Sequence changes in a nanobody designed against a PqqD family protein

The target is a PqqD family protein from Candidatus Competibacteraceae.

Target sequence: MIHKNSILIASNDQVSADLAPETSENMVVLSLADGIYYELKDVAARVWSLVQQPRPFQTVLDKILEEYDVDPARCENDLLALAEDLNRRGLLEITPNPASQASDFCKSQ

Starting nanobody, numbered sequentially along the chain: QVQLQESGGGLVQAGGSLRLSCAASGSISRVIARTWYRQAPGKQREWVATMKPLGFLRYASSVEGRFTLSRDNAKNTVYLQMNSLKPEDTAVYYCNLEDPTGDYWGQGTQVTVSS

Folding the sequences together gives this model.
Amino acid sequence: MIHKNSILIASNDQVSADLAPETSENMVVLSLADGIYYELKDVAARVWSLVQQPRPFQTVLDKILEEYDVDPARCENDLLALAEDLNRRGLLEITPNPASQASDFCKSQ
Amino acid sequence: QVQLQESGGGLVQAGGSLRLSCAASGSISRVIARTWYRQAPGKQREWVATMKPLGFLRYASSVEGRFTLSRDNAKNTVYLQMNSLKPEDTAVYYCNLEDPTGDYWGQGTQVTVSS
């Protein structure tokens, strides 16, 4: 389950290439675990570039909402689905933020 | 509620190219996925490629590097660019749209690749 403070980071088991450097809107990702190629275009390509360093989910979402003219609720749901898909395929690691987990637990609700 | 119209199929020699189109119309809520499948005579339907929101694309290994998905949001249309076609790509190609209410299918477009 992804929380706003969940940390997103690209897996080490891949290599990627930016096929459209001028726009950064087309990335190809090769999974080193299974040898499968994935293509990330548009917003997904930008998300991929953002998670090359560890970042909270909310930080990624906020950045996308600043850069693209999209409905916030739809974008959040789509970003959640994208992160889950990438994680399921071994391309993205998702870990709870320790500080957020402690804070959320103590605040309860 | 959703209607899908495929087009762009035809006869082409091996090594050639075709571009398939899948136009969507009607009451489309949230699109979960846009997918191409194909079915050759006497075979089961085979997954070809899927586009998910935000631009996450996947391809079957048999078409990887030769087929490319793209979209035109203004026309609510997805495209399948098929390059370096082989006789084994011969099939009826179907597009599918998944949203929260279910799956919607086009009628299919024939692609025939001669050797």

All structures and binding effects described here are computed predictions, and none has been measured.

The first candidate makes R30G/V31I/L57V in the starting binder. R30 and V31, in CDR1, have no stable contact with the target, while L57, in CDR2, forms a backbone hydrogen bond with target E39 and rests against E39 and K41. The predicted effect on affinity is beneficial, and this candidate becomes the working design. G30 has no stable contact either, and I31 grazes target R74 and D78. V57 keeps the backbone bond and the K41 contact but no longer packs against E39. Elsewhere, binder K52 is no longer near the like charge of target R89, and binder L69 loses a backbone hydrogen bond to target K41. Valine favors extended backbones and may suit pairing with the target strand, but no single change can be credited.

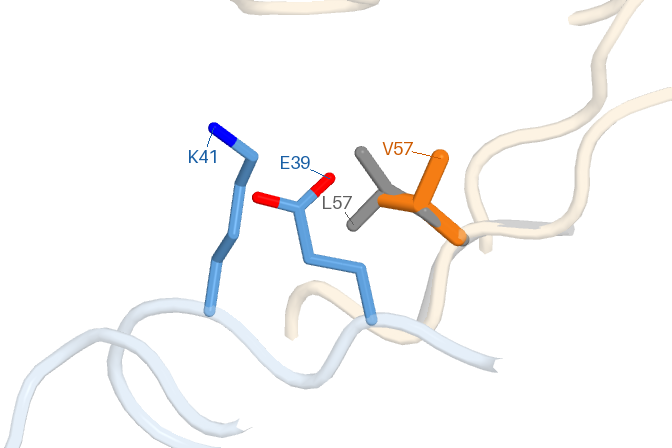
L57V beside target E39 and K41, with the old side chain in gray, the new one in orange and target residues in blue. These views use one predicted model apiece and draw its polar contacts as dashes; the text counts only contacts that most of the models share.

K52E reverses the charge of a CDR2 residue that forms a salt bridge with target D85. With this change, the working design is predicted to be outperformed, so E52 is carried forward. E52 lies against D85, an apparently unfavorable pairing of acids, but binder R58 now forms a salt bridge with D85. Removing the lysine may free D85 for the arginine, whose positive charge could also offset the repulsion between the acids.

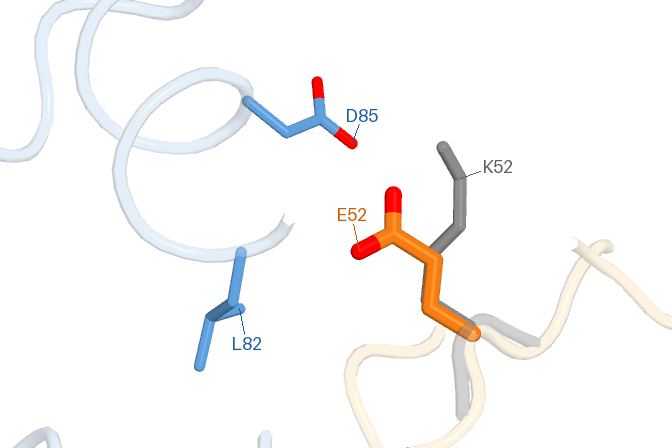
K52E with target L82 and D85.

I31V/L54G/R58K alters both CDR1 and CDR2. In the working design, I31 makes a backbone hydrogen bond to target R74. L54 pairs its backbone with target V43 and A44, and its side chain sits among these residues and D78, L79 and L82. R58 lies against target Y38 and R89 while bridging to D85. With these changes, predicted binding drops sharply. The binder adopts another pose, in which V31 has no stable contact, G54 only brushes target P21, and K58 forms a salt bridge with target E25 and touches E67. Loss of the leucine's nonpolar packing is a plausible cause, although the other changes may contribute.

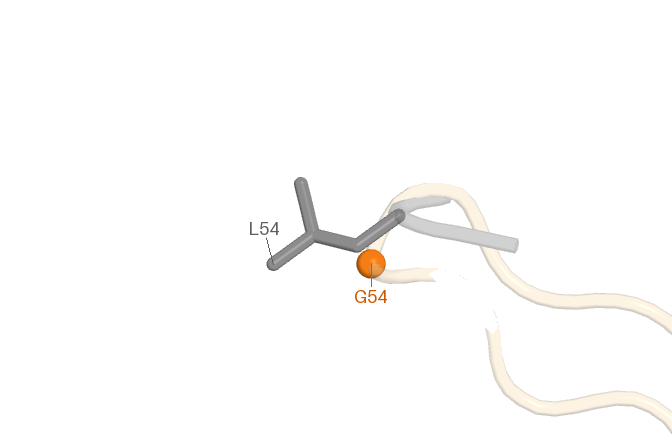
L54G, with the earlier binder superimposed on the candidate's pose and no target residue near enough to draw.

G55S/F56Y/V57H replaces a continuous stretch of CDR2. G55 and V57 make backbone hydrogen bonds with target K41 and E39, respectively, and F56 packs between target strand residues Y38 and L40 and helix residues L82, D85, L86 and R89. Once these changes are introduced, the nanobody is expected to be a much weaker binder. It cannot be placed reliably on the target, so its new contacts are unknown. Extra bulk and polarity may disturb a closely fitted segment, but the individual effects cannot be separated.

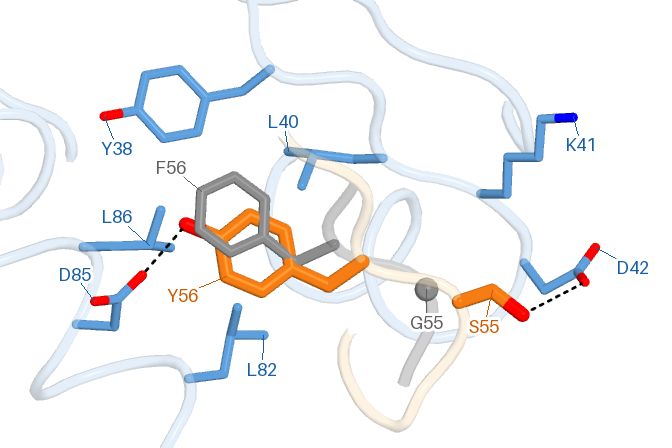
F56Y and G55S with target Y38, L40, K41, D42, L82, D85 and L86.

I31D/P53W changes the CDR1 residue whose backbone bonds to target R74 and the CDR2 proline that rests on target D78. The binder carrying this pair is predicted to fall far short of the working design. D31 retains the backbone bond and W53 contacts both R74 and D78, but binder L54 loses its packing against target A44. Replacing a rigid proline with a large ring may shift the neighboring leucine, although a cost from the new aspartate cannot be excluded.

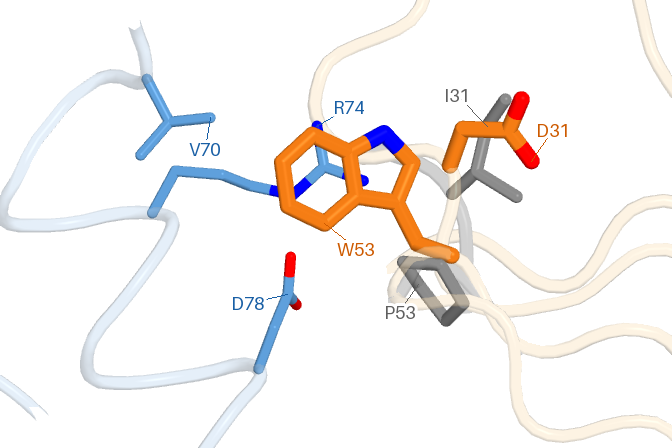
P53W and I31D with target V70, R74 and D78.

F56L shrinks the binder's aromatic residue that spans the target strand and helix, from Y38 and L40 across to L86 and R89. The computed effect on affinity is detrimental. L56 still touches target Y38, L40 and L82 but no longer reaches D85, L86 or R89, and the salt bridge from binder R58 to D85 disappears. Leucine seems to supply suitable nonpolar character without filling the space that the ring occupies.

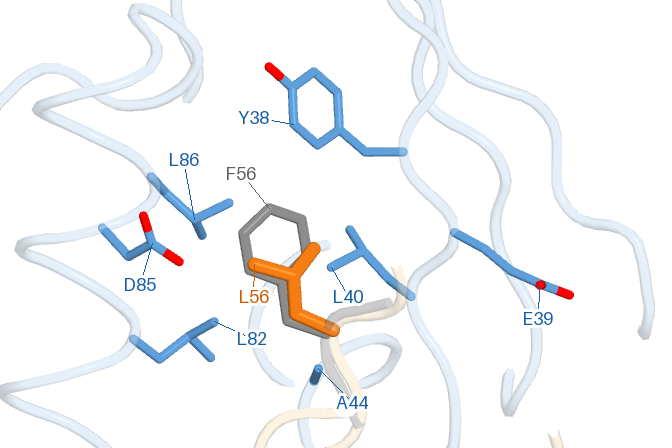
F56L with target Y38, E39, L40, A44, L82, D85 and L86.

V57N places a polar amide at the binder position that pairs with the backbone of target E39 and leans on K41. Against this candidate, the working design is predicted to remain by far the better binder. No dependable pose emerges. Asparagine favors strand geometry less than valine does and offers less nonpolar surface to the lysine, either of which could weaken the pairing.

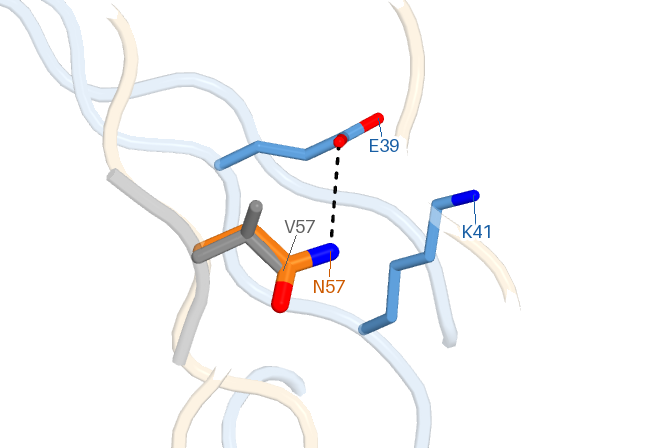
V57N with target E39 and K41.

E52S/L54H/F56I changes the binder's acid next to target D85, its leucine among target V43, A44 and L79, and its phenylalanine between target Y38 and L86. When these changes are made, modelled binding falls steeply. The binder takes a different pose, with S52 grazing target E25, H54 touching and hydrogen bonding to target D18, and I56 against target S24. Altering both large hydrophobic residues together probably removes much of what holds CDR2 at the original site.

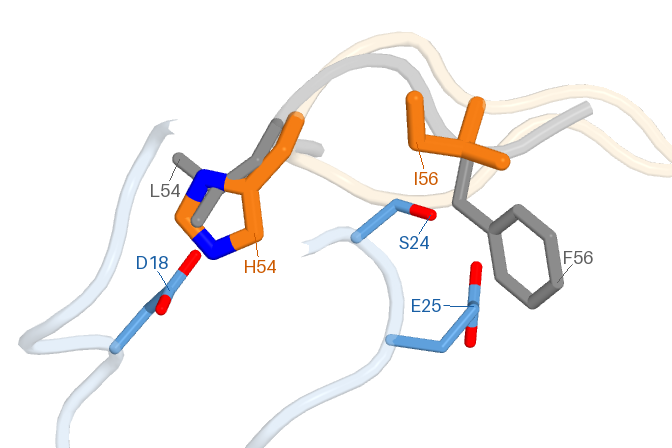
L54H and F56I with target D18, S24 and E25, the earlier binder superimposed on the candidate's pose.

L54K puts a charge on the binder side chain that sits among target V43, A44, D78, L79 and L82. Once it is introduced, the nanobody becomes a far weaker binder in the prediction. The pose changes, and K54 lies against target D18 and P21 and hydrogen bonds to the backbone of A20 and S24. Despite the nearby acid D78, the original pocket appears too nonpolar to accept a lysine.

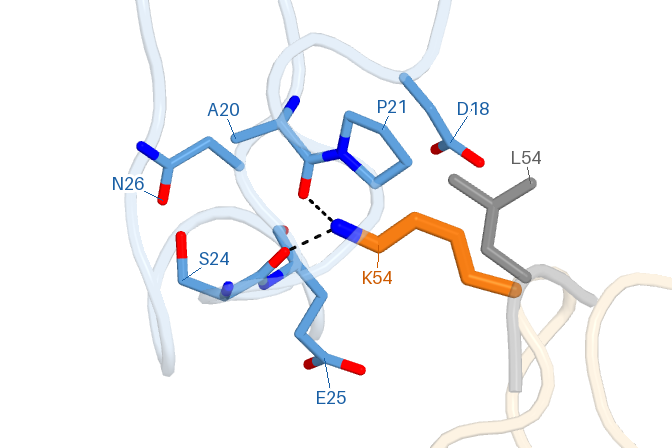
L54K with target D18, A20, P21, S24, E25 and N26, the earlier binder superimposed on the candidate's pose.

E52M/P53E moves a negative charge one position along CDR2, replacing residues that touch target D85 and D78, respectively. The resulting binder is predicted to underperform the working design by a wide margin. Its position on the target is uncertain. E53 could be repelled by D78, and losing the proline could loosen the loop, but the methionine's share is unknown.

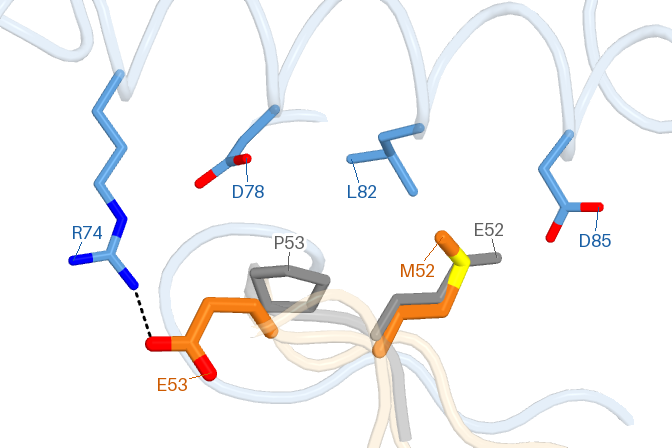
E52M and P53E with target R74, D78, L82 and D85.

F56N/R58L replaces the binder's ring against target L40, L82 and L86, together with the arginine that bridges to target D85. The expected effect on affinity is strongly detrimental. No reliable complex is obtained. A small polar residue is probably a poor match for those leucines, and L58 cannot form a salt bridge, so both changes may contribute.

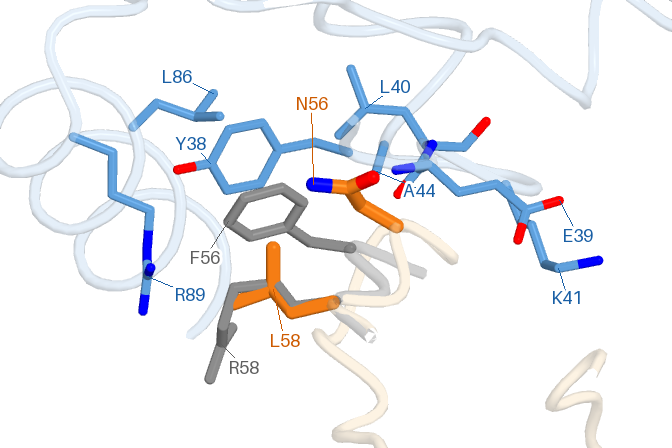
F56N and R58L superimposed on the earlier design's pose, with target Y38, E39, L40, K41, A44, L86 and R89.

G55P constrains the binder glycine that forms a backbone hydrogen bond with target K41. If this change is made, the working design is predicted to be the much better binder of the two. The candidate has no well-defined placement. Proline lacks a backbone amide hydrogen and cannot adopt many conformations open to glycine, so it probably disrupts the local shape needed for pairing with the target.

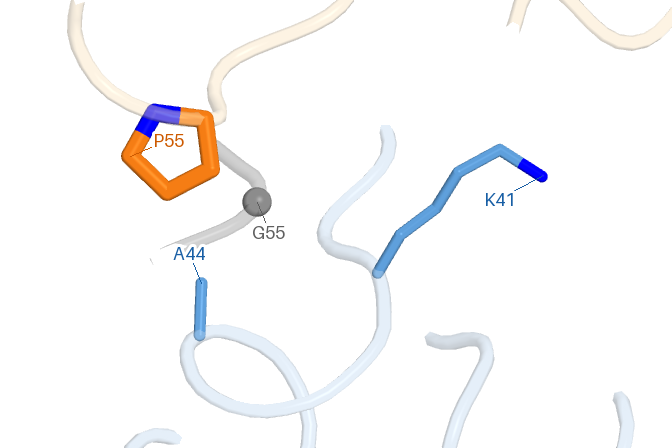
G55P with target K41 and A44.

Y59Q replaces the CDR2 tyrosine that hydrogen bonds to target E39. With glutamine here, predicted binding goes down greatly, and no trustworthy pose is found. Glutamine can also donate a hydrogen bond, so the tyrosine's reach or rigidity may matter, although that contact alone does not readily explain so large a loss.

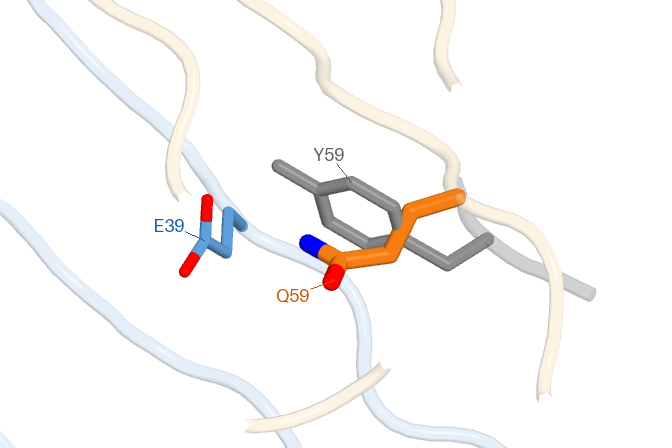
Y59Q with target E39.

E52A/F56A/V57L trims the binder side chains lying against target D85 and the surface around L40 and L86, and restores the original leucine beside target K41. With all three in place, the nanobody is computed to bind much more weakly. Its contacts cannot be assigned with confidence. Loss of the ring is a likely contributor, in line with F56L, whereas L57 is compatible with this site in the starting design.

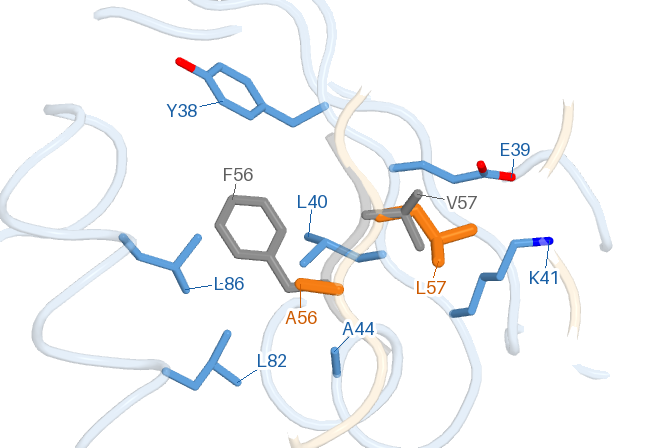
F56A and V57L superimposed on the earlier design's pose, with target Y38, E39, L40, K41, A44, L82 and L86.

G30T adds a side chain at a CDR1 position that only skims target R74 in the working design. The binder carrying it is predicted to bind less well than the working design. T30 makes the same marginal contact, so the interface does not explain the difference. The loop may benefit from glycine's backbone freedom.

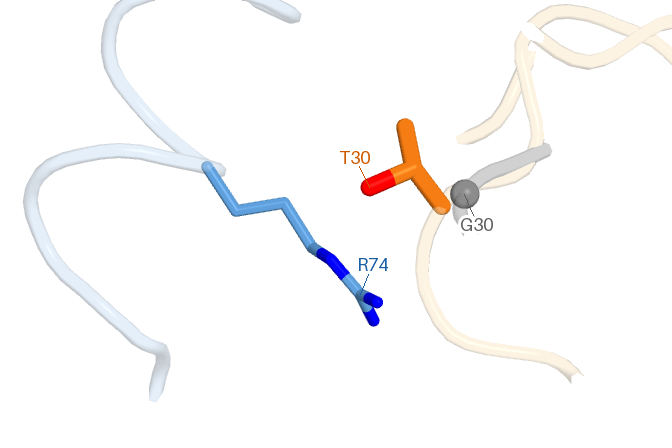
G30T with target R74.

I32K/P100D introduces charges in CDR1 and CDR3, at positions with no persistent target contact. The predicted effect on affinity is beneficial, and both changes join the working design. Neither K32 nor D100 steadily contacts the target, and binder I31 loses its backbone hydrogen bond to target R74. The contacts do not account for the gain, which may be an indirect effect of either change on loop shape or charge.

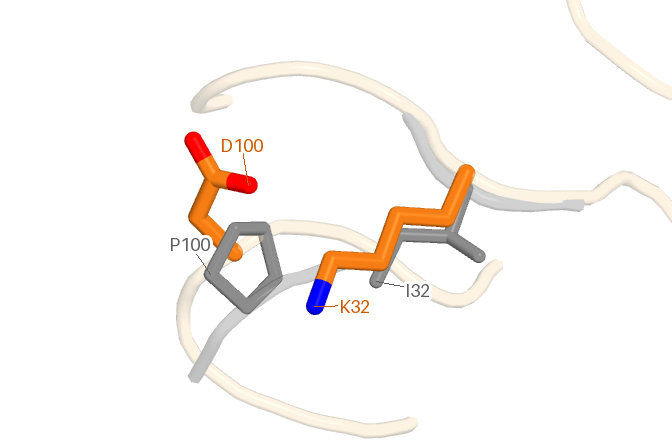
I32K and P100D, with no target residue near enough to draw.

L54V shortens the binder leucine that contacts target V43, A44, D78, L79 and L82, while keeping it nonpolar. Compared with this candidate, the new working design is expected to remain much the better binder. No convincing pose is obtained. Valine is shorter and branches closer to the backbone, which suggests that the pocket requires leucine's reach and shape as well as its hydrophobicity.

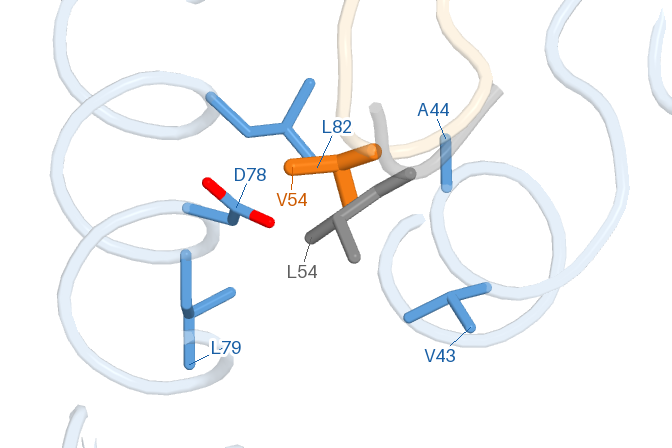
L54V with target V43, A44, D78, L79 and L82.

L54Q exchanges the same leucine, seated between the target helices bearing V43 and L82, for a polar residue of similar size. With this change, computed binding declines sharply, and the binder again has no reliable placement. Burying an amide among mostly nonpolar side chains is probably costly.

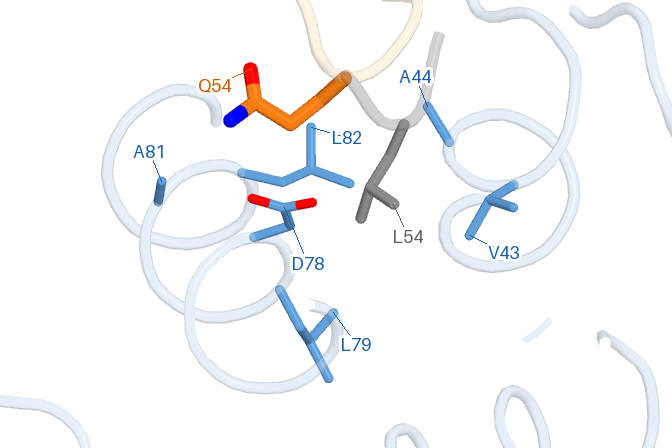
L54Q with target V43, A44, D78, L79, A81 and L82.

The best design overall carries R30G/V31I/I32K/K52E/L57V/P100D. It is predicted to bind far better than the starting nanobody, and its interface is modelled with confidence.

Final sequence: QVQLQESGGGLVQAGGSLRLSCAASGSISGIKARTWYRQAPGKQREWVATMEPLGFVRYASSVEGRFTLSRDNAKNTVYLQMNSLKPEDTAVYYCNLEDDTGDYWGQGTQVTVSS

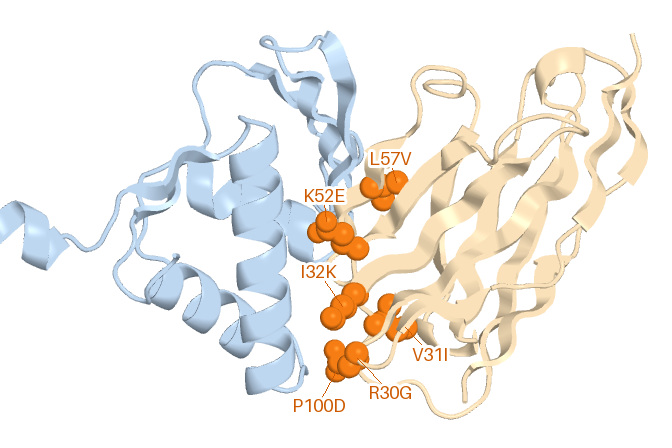
The whole final complex, with the target in pale blue, the binder in pale orange and side chains that differ from the start as orange spheres.

The predictions favor a binder whose CDR2 pairs its backbone with target E39, K41, V43 and A44 while filling the adjacent nonpolar surface. Binder position 54 is best served by leucine, which reaches target L79 and L82, and position 56 by phenylalanine, which spans from target Y38 and L40 to L86 and R89. Glycine at 55, a nonpolar, strand-favoring valine at 57 and a tyrosine at 59 that bonds to target E39 support this arrangement. Proline at 53 also appears worth keeping, although it is only replaced alongside other changes.

Around this core, the favored design has glutamate rather than lysine at 52, with binder R58 bridging to target D85. Binder M51 rests on target K41, and framework residues E64 and R71 engage target Y37 and D42, respectively, though none of the three is varied. The predictions argue against smaller, polar or charged residues at 54, smaller side chains at 56, proline at 55, asparagine at 57, glutamine at 59 and threonine at 30. The predicted gains all come from changes beside the core or outside the interface, with binder L54, G55 and F56 left intact.